# Antibody side chains against a methionine-bearing loop of a DUF306 protein

A loop methionine, flanked by a leucine and an alanine, was the most distinctive residue of this site on the target, a DUF306 domain-containing protein from Actinomycetes. The binder was an antibody Fv. All structures and changes in binding described here were predicted by computation, and none was measured.

Target sequence: MSTPARTDVVGRWLPEGGPPRAFLELRDNGDLAGHDGCNRFGGQQWSLDGKKVVTSGARVSTLMACPDVDTWLGQATTFVWDDGHLRAVGPDGTDLGVLLTDPD

Starting Fv: VH: QVQLVQSGAEVKKPGSSVKVSCKASGGSFSFFEYSWVRQAPGQGLEYLGWIDAEDGHTKYNEKFKGRVTITADKSTSTAYMELSSLRSEDTAVYYCARGLFAVWEGDARDYWGQGTMVTVSS VL: DVVMTQSPLSLPVTLGQPASISCRSSQSLLSSSVGNVLYWFQQRPGQSPRRLIYKVSNLVSGVPDRFSGSGSGTDFTLKISRVEAEDVGVYYCMQTLNERFTFGQGTKLEIK

Backbone model:
């Protein structure tokens, strides 16, 4: 698969297998927002560097605790394009999970 | 700048319901959670519940046992709290608040409405 | 639900002297993802509340640095290093565990 265009990544992305309520939104204006299943996050910007969706800026989030929710999406700092999917990557390079396009 | 403006004071009879509005301006309404907190005269703060304005997810204080309903209207940027089966002990100032747990580049400001006095008397 | 217990409930303080307010939770507030979910609020007479501190020890922008917070798990403290006249009011701790919020009873700070 070739390098994605900006229009391929703009939109709403859902973590494969949940948790419920979780999503990543990559907005056309460069804003990044989402919900990790427990906490809403945002205030960051995104840009596309080859296959990588890189994030920058200070992160804003809610600070609730949800012990029964796997909030891995909230830890991602990079998202890597892979054949129509995004792979979430943490600050240490850990592969956190997969995001699928929101069908509607 | 963010501003929350609540509906005016209300006088209600026991057994009736009240619905308080909270109109938000100066920001992205649906990004945030909106909370409702009350304060009886001379008493402390008591949490009622909150709503995620994006997906409508709510959580309520169990003390109210289904008497409280919190809603949000994205088209008018307005949150609502309805309390049913009113009792005299529900007499209080009712506050809406945004961002009680949001963090913004080391600045985690919350925003509160001016409060709405609800008096329940027979 | 998590019970938040403040001590003292009434705190008369001489101007310029330190003040200390204790908050204890009925269960640990430590979360692996976000740390301790403990907040401090101030309500000046006749005003709506405002947050002073989030996540135990982080000052909200515009809050004077004479305010500080500490603690972990179940025991938390708000300190004012030198009380000023504008600090009169009621102070509340609050927790956000399990998407449910509860406040402490409040501590009324007065100048004696």
């Amino acid at each position: 698969m070739s390098t994605p265009a900006r229009t391929d990544v703009v939109g709403r992305w859902l973590p494969e297998g949940g948790p419920p309520r979780a999503f990543l939104e990559l907005r056309d204006n460069g804003d990044l927002a989402g919900h990790d299943g427990c906490n809403r996050f945002g205030g960051q910007q995104w840009s596309l560097d080859g296959k990588k969706v890189v994030t920058s800026g200070a992160r804003v989030s809610t600070l609730m605790a949800c012990p029964d929710v796997d909030t891995w999406l909230g830890q991602a700092t990079t998202f890597v394009w892979d054949d129509g999917h995004l792979r979430a990557v943490g600050p240490d390079g850990t592969d956190l999970g997969v995001l699928l396009t929101d069908p509607d | 700048q963010v501003q929350l403006v609540q509906s005016g004071a209300e006088v209600k009879k026991p057994g009736s319901s009240v619905k308080v509005s909270c109109k938000a301006s100066g920001g992205s309404f649906s990004f945030f959670e909106y909370s409702w907190v009350r304060q009886a005269p001379g008493q402390g703060l008591e949490y009622l519940g909150w709503i995620d304005a994006e997906d409508g997810h709510t959580k309520y204080n169990e003390k109210f046992k289904g008497r409280v309903t919190i809603t949000a209207d994205k088209s008018t940027s307005t949150a609502y709290m309805e309390l049913s089966s009113l009792r005299s002990e529900d007499t209080a100032v009712y506050y809406c608040a945004r961002g009680l747990f949001a963090v913004w580049e080391g600045d985690a400001r919350d925003y509160w409405g001016q409060g709405t006095m609800v008096t329940v008397s027979s | 639900d998590v019970v938040m217990t403040q001590s003292p409930l009434s705190l008369p303080v001489t101007l310029g002297q330190p003040a200390s307010i204790s908050c204890r939770s009925s269960q640990s507030l430590l979360s692996s993802s976000v740390g301790n979910v403990l907040y401090w609020f101030q309500q000046r007479p006749g005003q709506s509340p405002r947050r002073l501190i989030y996540k135990v020890s982080n000052l909200v922008s515009g809050v004077p640095d004479r305010f500080s917070g500490s603690g972990s798990g179940t025991d938390f403290t708000l300190k004012i290093s030198r009380v000023e006249a504008e600090d009169v009011g009621v102070y509340y701790c609050m927790q956000t565990l399990n998407e449910r919020f509860t406040f402490g009873q409040g501590t009324k700070l007065e100048i004696k």

Numbering runs sequentially along each chain, without an antibody numbering scheme. Binder residues are marked heavy or light, and all others belong to the target.

In the starting model, that methionine, M64, lay against heavy W50, heavy F101, light T96 and light E99. CDR-H3 paired with the backbone of S61 and L63, while acidic residues in CDR-H2 faced R21 and R40. Each mutant was compared with the parent sequence, meaning the best design at that point.

## 1. Heavy A102G

Heavy A102G left predicted binding essentially unchanged, and the swap was not kept. The CDR-H3 alanine only grazed target S61 and T62, as did the glycine, so the methyl group probably contributed little.

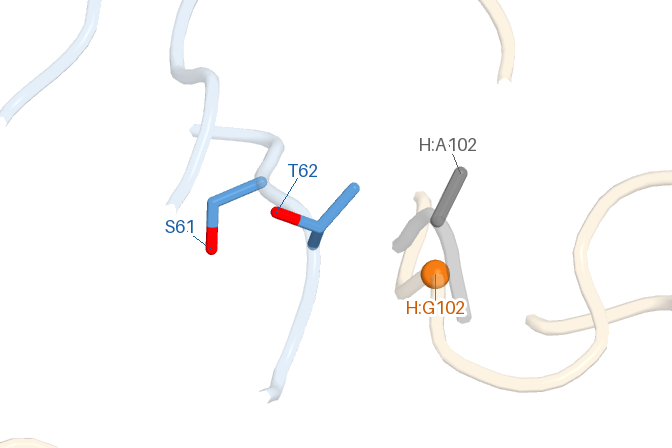
Heavy A102G beside target S61 and T62, with the old side chain in gray, the new one in orange and target residues in blue. The close-ups each come from a single predicted structure, whose polar contacts are dashed; the text follows the consensus of the predictions, so the two can differ.

## 2. Heavy W50L and light F101M

Heavy W50L with light F101M was disfavored by the calculation and dropped. The tryptophan had rested on M64, whereas light F101 had no consistent contact at this stage. The mutant could not be placed reliably on the target. Losing a broad aromatic face beside the methionine was a plausible but unconfirmed cause.

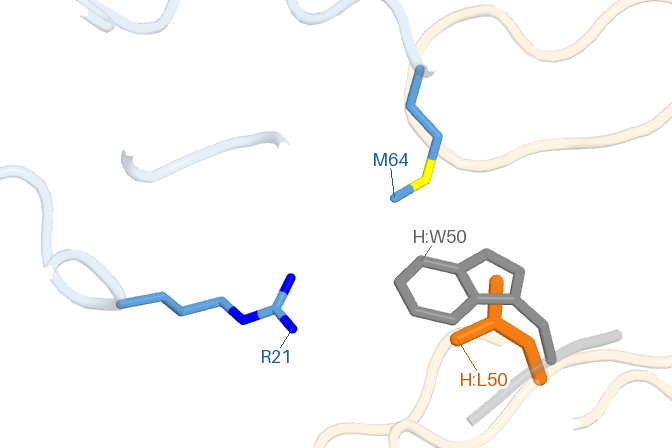
Heavy W50L, shown with target R21 and M64.

## 3. Heavy F31P and heavy W104E

Together, heavy F31P and heavy W104E were predicted to boost binding, and both entered the parent sequence. In CDR-H1, the phenylalanine had touched R40, F41 and G42, and its backbone had hydrogen-bonded to R40. Proline kept only the packing against R40. In CDR-H3, glutamate lay against V60 as tryptophan had.

These contacts did not explain the gain. Proline may have stiffened its loop, or the added acid may have suited an arginine-rich site, but neither swap was tested alone.

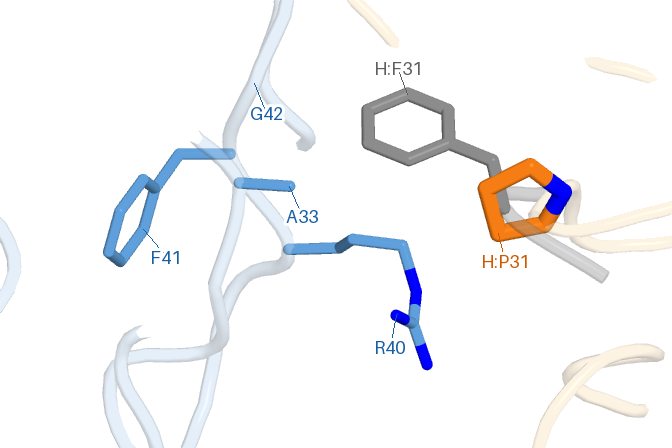
Heavy F31P near target R40, F41 and G42.

## 4. Heavy H57Y and light S31F

With heavy H57Y and light S31F, the modelled interface improved, and both were carried forward. The CDR-H2 tyrosine stayed against R21 but lacked the histidine's hydrogen bond. In CDR-L1, serine had scarcely reached A65, while phenylalanine covered both A65 and P67. Heavy E33 also settled against T62, and light L97 against A65.

Aromatic rings pack well on proline, making the light-chain swap an appealing explanation, although the pairing left the credit unassigned.

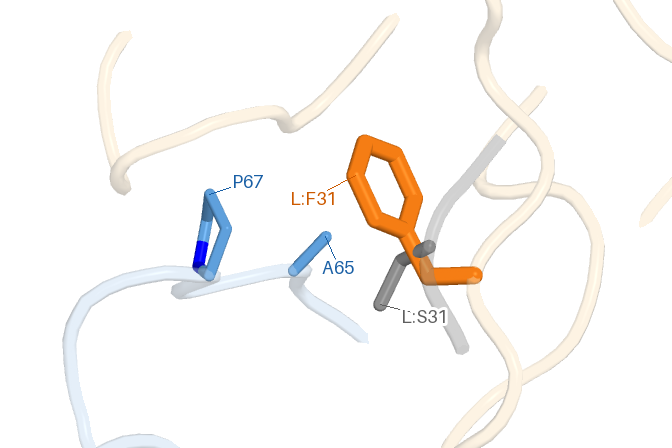
Light S31F beside target A65 and P67.

## 5. Light S33Y

The light S33Y mutant was predicted to bind more tightly and became the parent sequence. This CDR-L1 serine had only brushed T71 and Q75, whereas tyrosine packed against Q75 in a target helix. As a lone swap, it accounted for the gain. The ring's longer reach presumably outweighed the accompanying loss of contact between heavy E105 and A58.

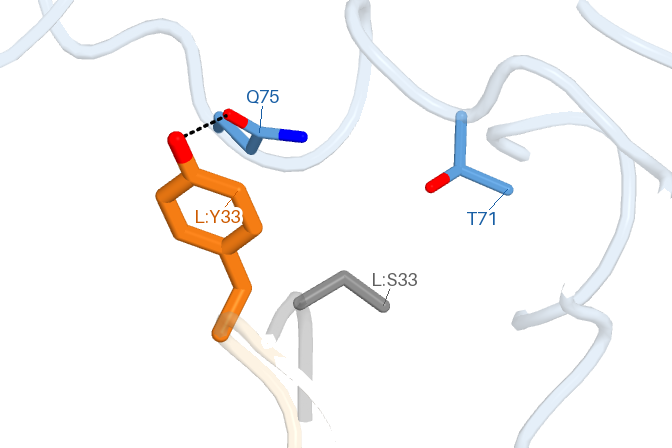
Light S33Y with target T71 and Q75.

## 6. Heavy V103I

The predicted effect of heavy V103I was neutral, so valine stayed. Both residues formed a main-chain hydrogen bond with S61 and leaned on L63. Either beta-branched side chain seemed able to support this stretch of CDR-H3, with no evident benefit from the extra carbon.

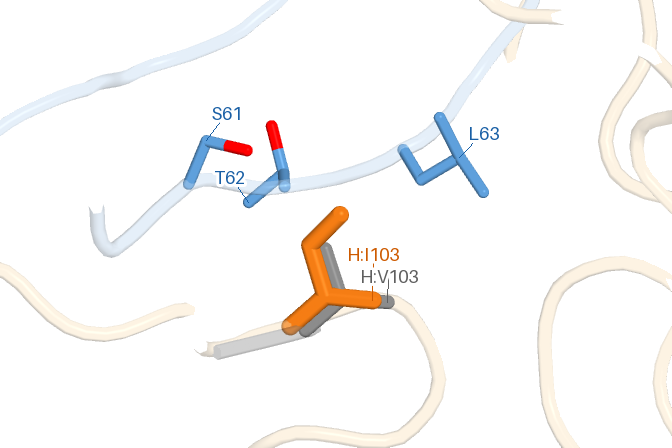
Heavy V103I alongside target S61, T62 and L63.

## 7. Heavy Y57K and light N98G

Combining heavy Y57K with light N98G was predicted to diminish binding, and neither was retained. Lysine still touched R21 but brought a positive charge close to that arginine. In CDR-L3, glycine preserved the backbone bond to A65 while giving up asparagine's packing on P67. Repulsion, lost packing and a more flexible loop could each have contributed.

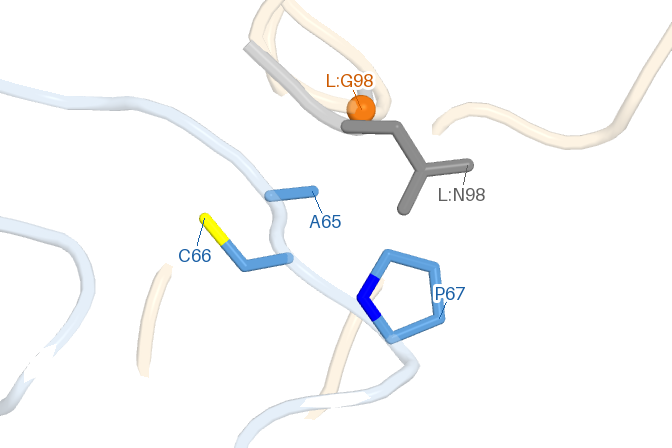
Light N98G near target A65, C66 and P67.

## 8. Heavy Y57F and light V34H

Heavy Y57F plus light V34H was strongly disfavored by the calculation and discarded. Phenylalanine maintained the contact with R21. Histidine traded valine's packing on L63 for hydrogen bonds to N39 and the M64 backbone. Light Y33 gained hydrogen bonds to D36 and T71, but light T96 lost its backbone bond with A65, and light L97 its packing there.

The new polar contacts apparently could not make up for a disturbed fit around the target loop, though the missing tyrosine hydroxyl may also have mattered.

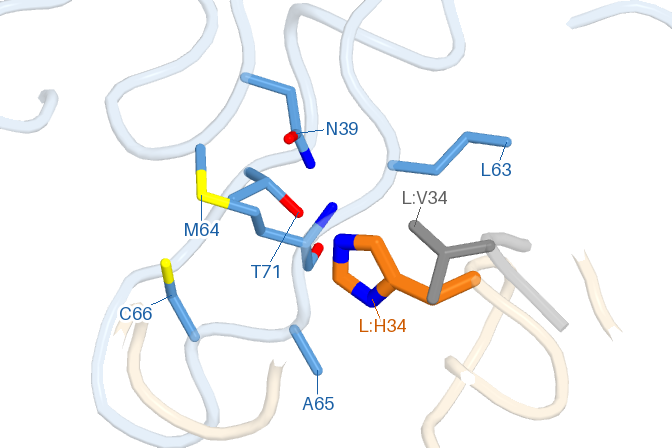
Light V34H among target N39, L63, M64 and A65.

## 9. Heavy D55S and heavy E105Y

The modelled interface deteriorated sharply with heavy D55S and heavy E105Y, leaving the parent sequence in place. Serine lost the aspartate's salt bridge to R21, and heavy D52 lost its own bridge to that arginine. At heavy 105, a faint contact with A58 and R59 became a faint one with V60.

Light F101, which rested on M64 in the parent sequence, also disengaged. Weaker charge pairing around R21 was a likely cost, despite a new bridge from heavy E33 to R40.

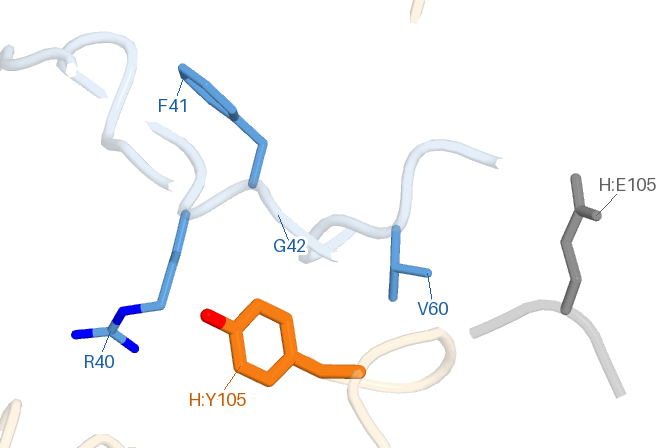
Heavy E105Y with target R40, F41, G42 and V60, the old binder superimposed on the new pose.

## 10. Heavy P31M and light F101Y

The mutant carrying heavy P31M and light F101Y was predicted to bind much more weakly and was set aside. Methionine made only glancing contact with R40, where proline had packed, and tyrosine failed to hold phenylalanine's contact with M64. CDR-H1 may have missed proline's rigidity, or the added hydroxyl may have fitted poorly near the target methionine.

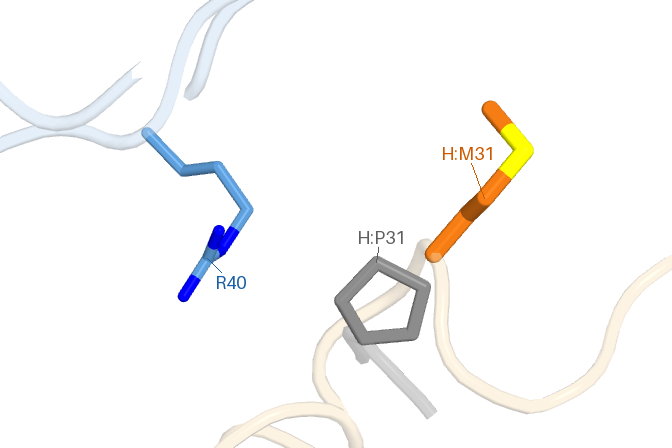
Heavy P31M next to target R40.

## 11. Light Y33T and light N98I

Light Y33T with light N98I had a negative predicted effect, and neither was adopted. Threonine merely skimmed T71 and Q75, much like the earlier serine. Isoleucine lost both the backbone bond to A65 and the packing on P67, and neighboring light E99 lost its salt bridge to R21. The short threonine probably surrendered the tyrosine's benefit, while the branched isoleucine may have shifted CDR-L3.

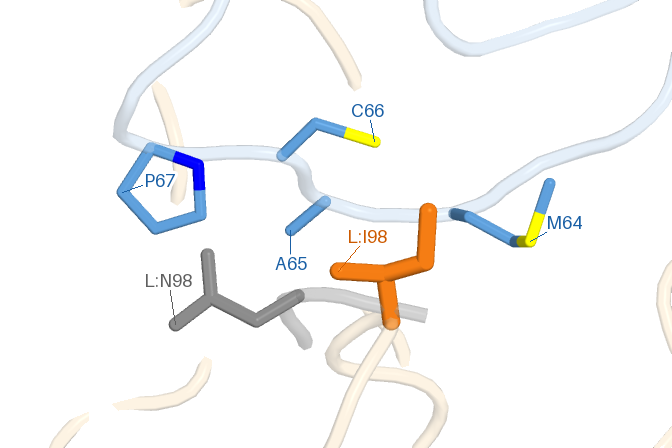
Light N98I alongside target M64, A65, C66 and P67.

## 12. Heavy P31A and light L97H

Heavy P31A and light L97H were together predicted to diminish binding greatly, so the parent sequence stood. Alanine replaced proline's packing on R40 with a hydrogen bond from its backbone, and heavy E54 came away from that arginine. Histidine retained leucine's contact with P67 but not with A65. Looser packing in both regions could have been responsible, although these modest changes did not fully explain so large a drop.

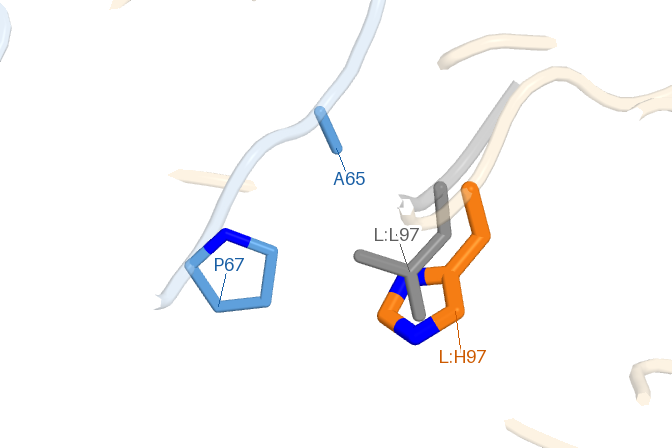
Light L97H with target A65 and P67.

## 13. Heavy E104I and light F101L

The calculation was indifferent to heavy E104I with light F101L, and the pair was not carried forward. Isoleucine lay on V60 as glutamate had, while leucine had no lasting contact with M64. Heavy E105 gained packing on A58 and R59 and a backbone bond with R59, which may have offset that loss. In this combination, neither the acid at heavy 104 nor the ring at light 101 appeared essential.

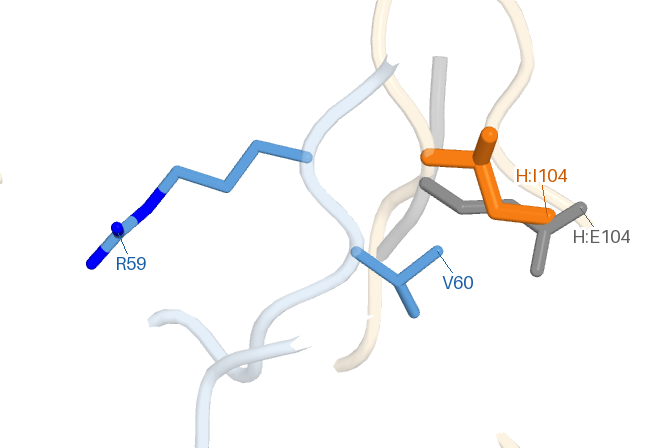
Heavy E104I near target R59 and V60.

## 14. Heavy D55T and light N98M

For heavy D55T with light N98M, the predicted effect was strongly negative, and both were dropped. Methionine preserved asparagine's contacts with A65 and P67, but threonine lost hold of R21. Heavy D52 also lost its bridges to R21 and R40, and heavy E54 its packing on R40.

New bonds to R40 from heavy P31 and heavy E33 evidently did not compensate. The contacts pointed toward disruption of the acidic CDR-H2 cluster, without excluding a cost from the light-chain swap.

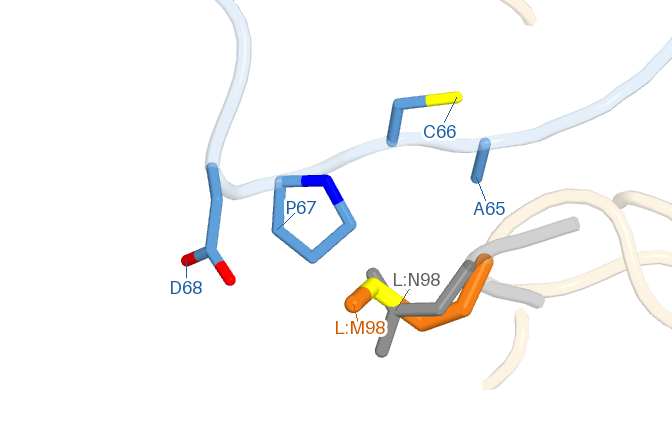
Light N98M beside target A65, C66, P67 and D68.

## 15. Heavy D55Y and light L97M

Heavy D55Y paired with light L97M was predicted to bind more weakly and was not kept. Tyrosine rested on F23 instead of bridging to R21, and methionine touched P67 but missed A65. Heavy D52 again lost its bridge to R21. At R40, packing by heavy P31 and heavy E54 gave way to a salt bridge from heavy E33. An aromatic contact seemed a poor substitute for charge pairing here.

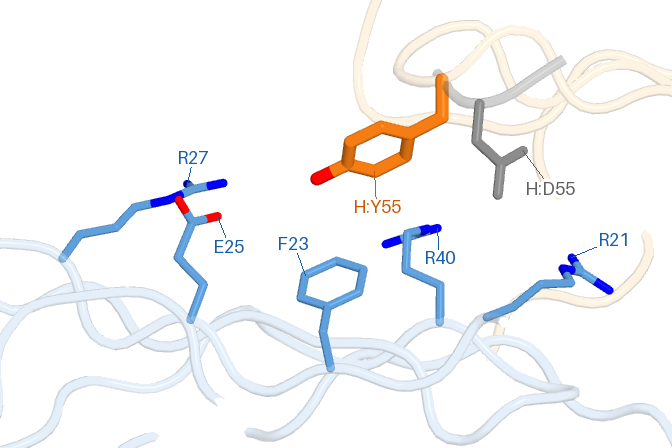
Heavy D55Y among target R21, F23 and R40.

## 16. Heavy D52W and heavy Y57G

The calculation disfavored heavy D52W with heavy Y57G, and the parent sequence was retained. Tryptophan lay against R40 and T62 but could not replace the salt bridges to R21 and R40. Glycine left no side chain to cover R21, and heavy D55 lost its bridge there too. New contacts with R27, G43 and V60 suggested a shifted heavy chain that only partly made up for releasing R21.

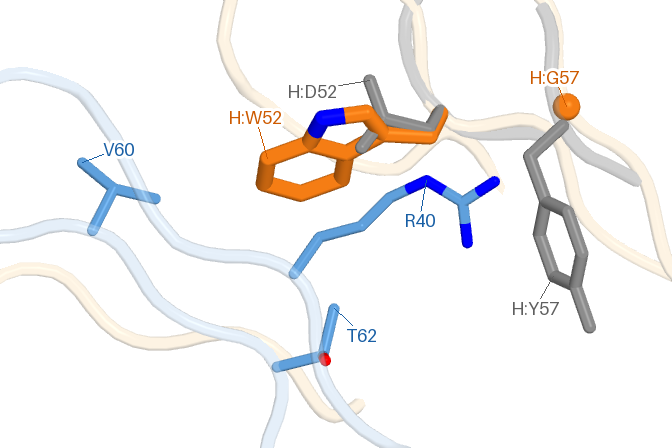
Heavy D52W and heavy Y57G with target R40, V60 and T62, the old binder overlaid on the new pose.

## 17. Heavy F101D and light N36L

With heavy F101D and light N36L, the modelled interface deteriorated severely, and neither swap was kept. Aspartate retained the backbone bond with L63 and contact with M64 but lost phenylalanine's packing on T62. Light 36 had no persistent target contact in either form. Burying a charge beside the nonpolar methionine was the likeliest penalty, though an indirect effect on CDR-L1 remained possible.

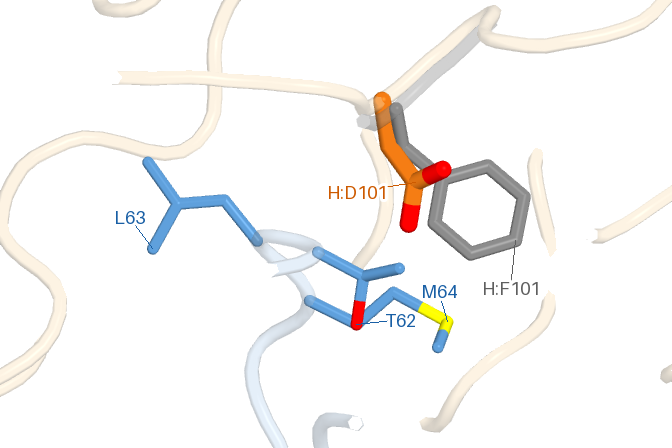
Heavy F101D against target T62, L63 and M64.

## What the predictions favored

The best design overall was mutant 5, carrying heavy F31P, heavy H57Y, heavy W104E, light S31F and light S33Y. It was predicted to bind far more tightly than the start, and its interface was modelled with confidence.

Final Fv: VH: QVQLVQSGAEVKKPGSSVKVSCKASGGSFSPFEYSWVRQAPGQGLEYLGWIDAEDGYTKYNEKFKGRVTITADKSTSTAYMELSSLRSEDTAVYYCARGLFAVEEGDARDYWGQGTMVTVSS VL: DVVMTQSPLSLPVTLGQPASISCRSSQSLLFSYVGNVLYWFQQRPGQSPRRLIYKVSNLVSGVPDRFSGSGSGTDFTLKISRVEAEDVGVYYCMQTLNERFTFGQGTKLEIK

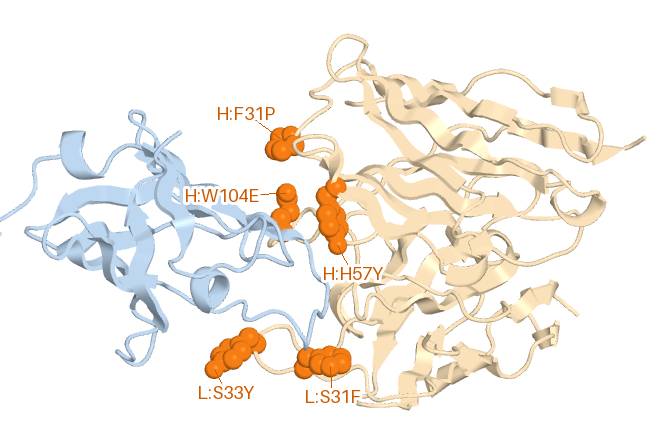
The whole final complex, with the target in pale blue, the binder in pale orange and side chains that differ from the start as orange spheres.

At the center, the predictions favored nonpolar side chains around target L63 and M64: aromatics at heavy 50 and heavy 101, valine at light 34, and valine or isoleucine at heavy 103. Hydrogen bonds from CDR-H3, light Y39, light T96 and light N98 held the target backbone between S61 and A65.

Around R21 and R40, they favored aspartates at heavy 52 and heavy 55, supported by light E99, with tyrosine at heavy 57 and proline at heavy 31. Along the light-chain edge, they favored tyrosine at light 33 reaching Q75, and light F31, light L97 and light N98 against A65 and P67. Heavy 102 and heavy 104 appeared more tolerant.

The changes to avoid, by these calculations, were removing the CDR-H2 aspartates, putting a positive charge beside R21, introducing polar groups into the packing around L63 and M64, and thinning the cover over A65 and P67. Only the gain from light S33Y was isolated, so most of these preferences rested on paired swaps and their modelled contacts.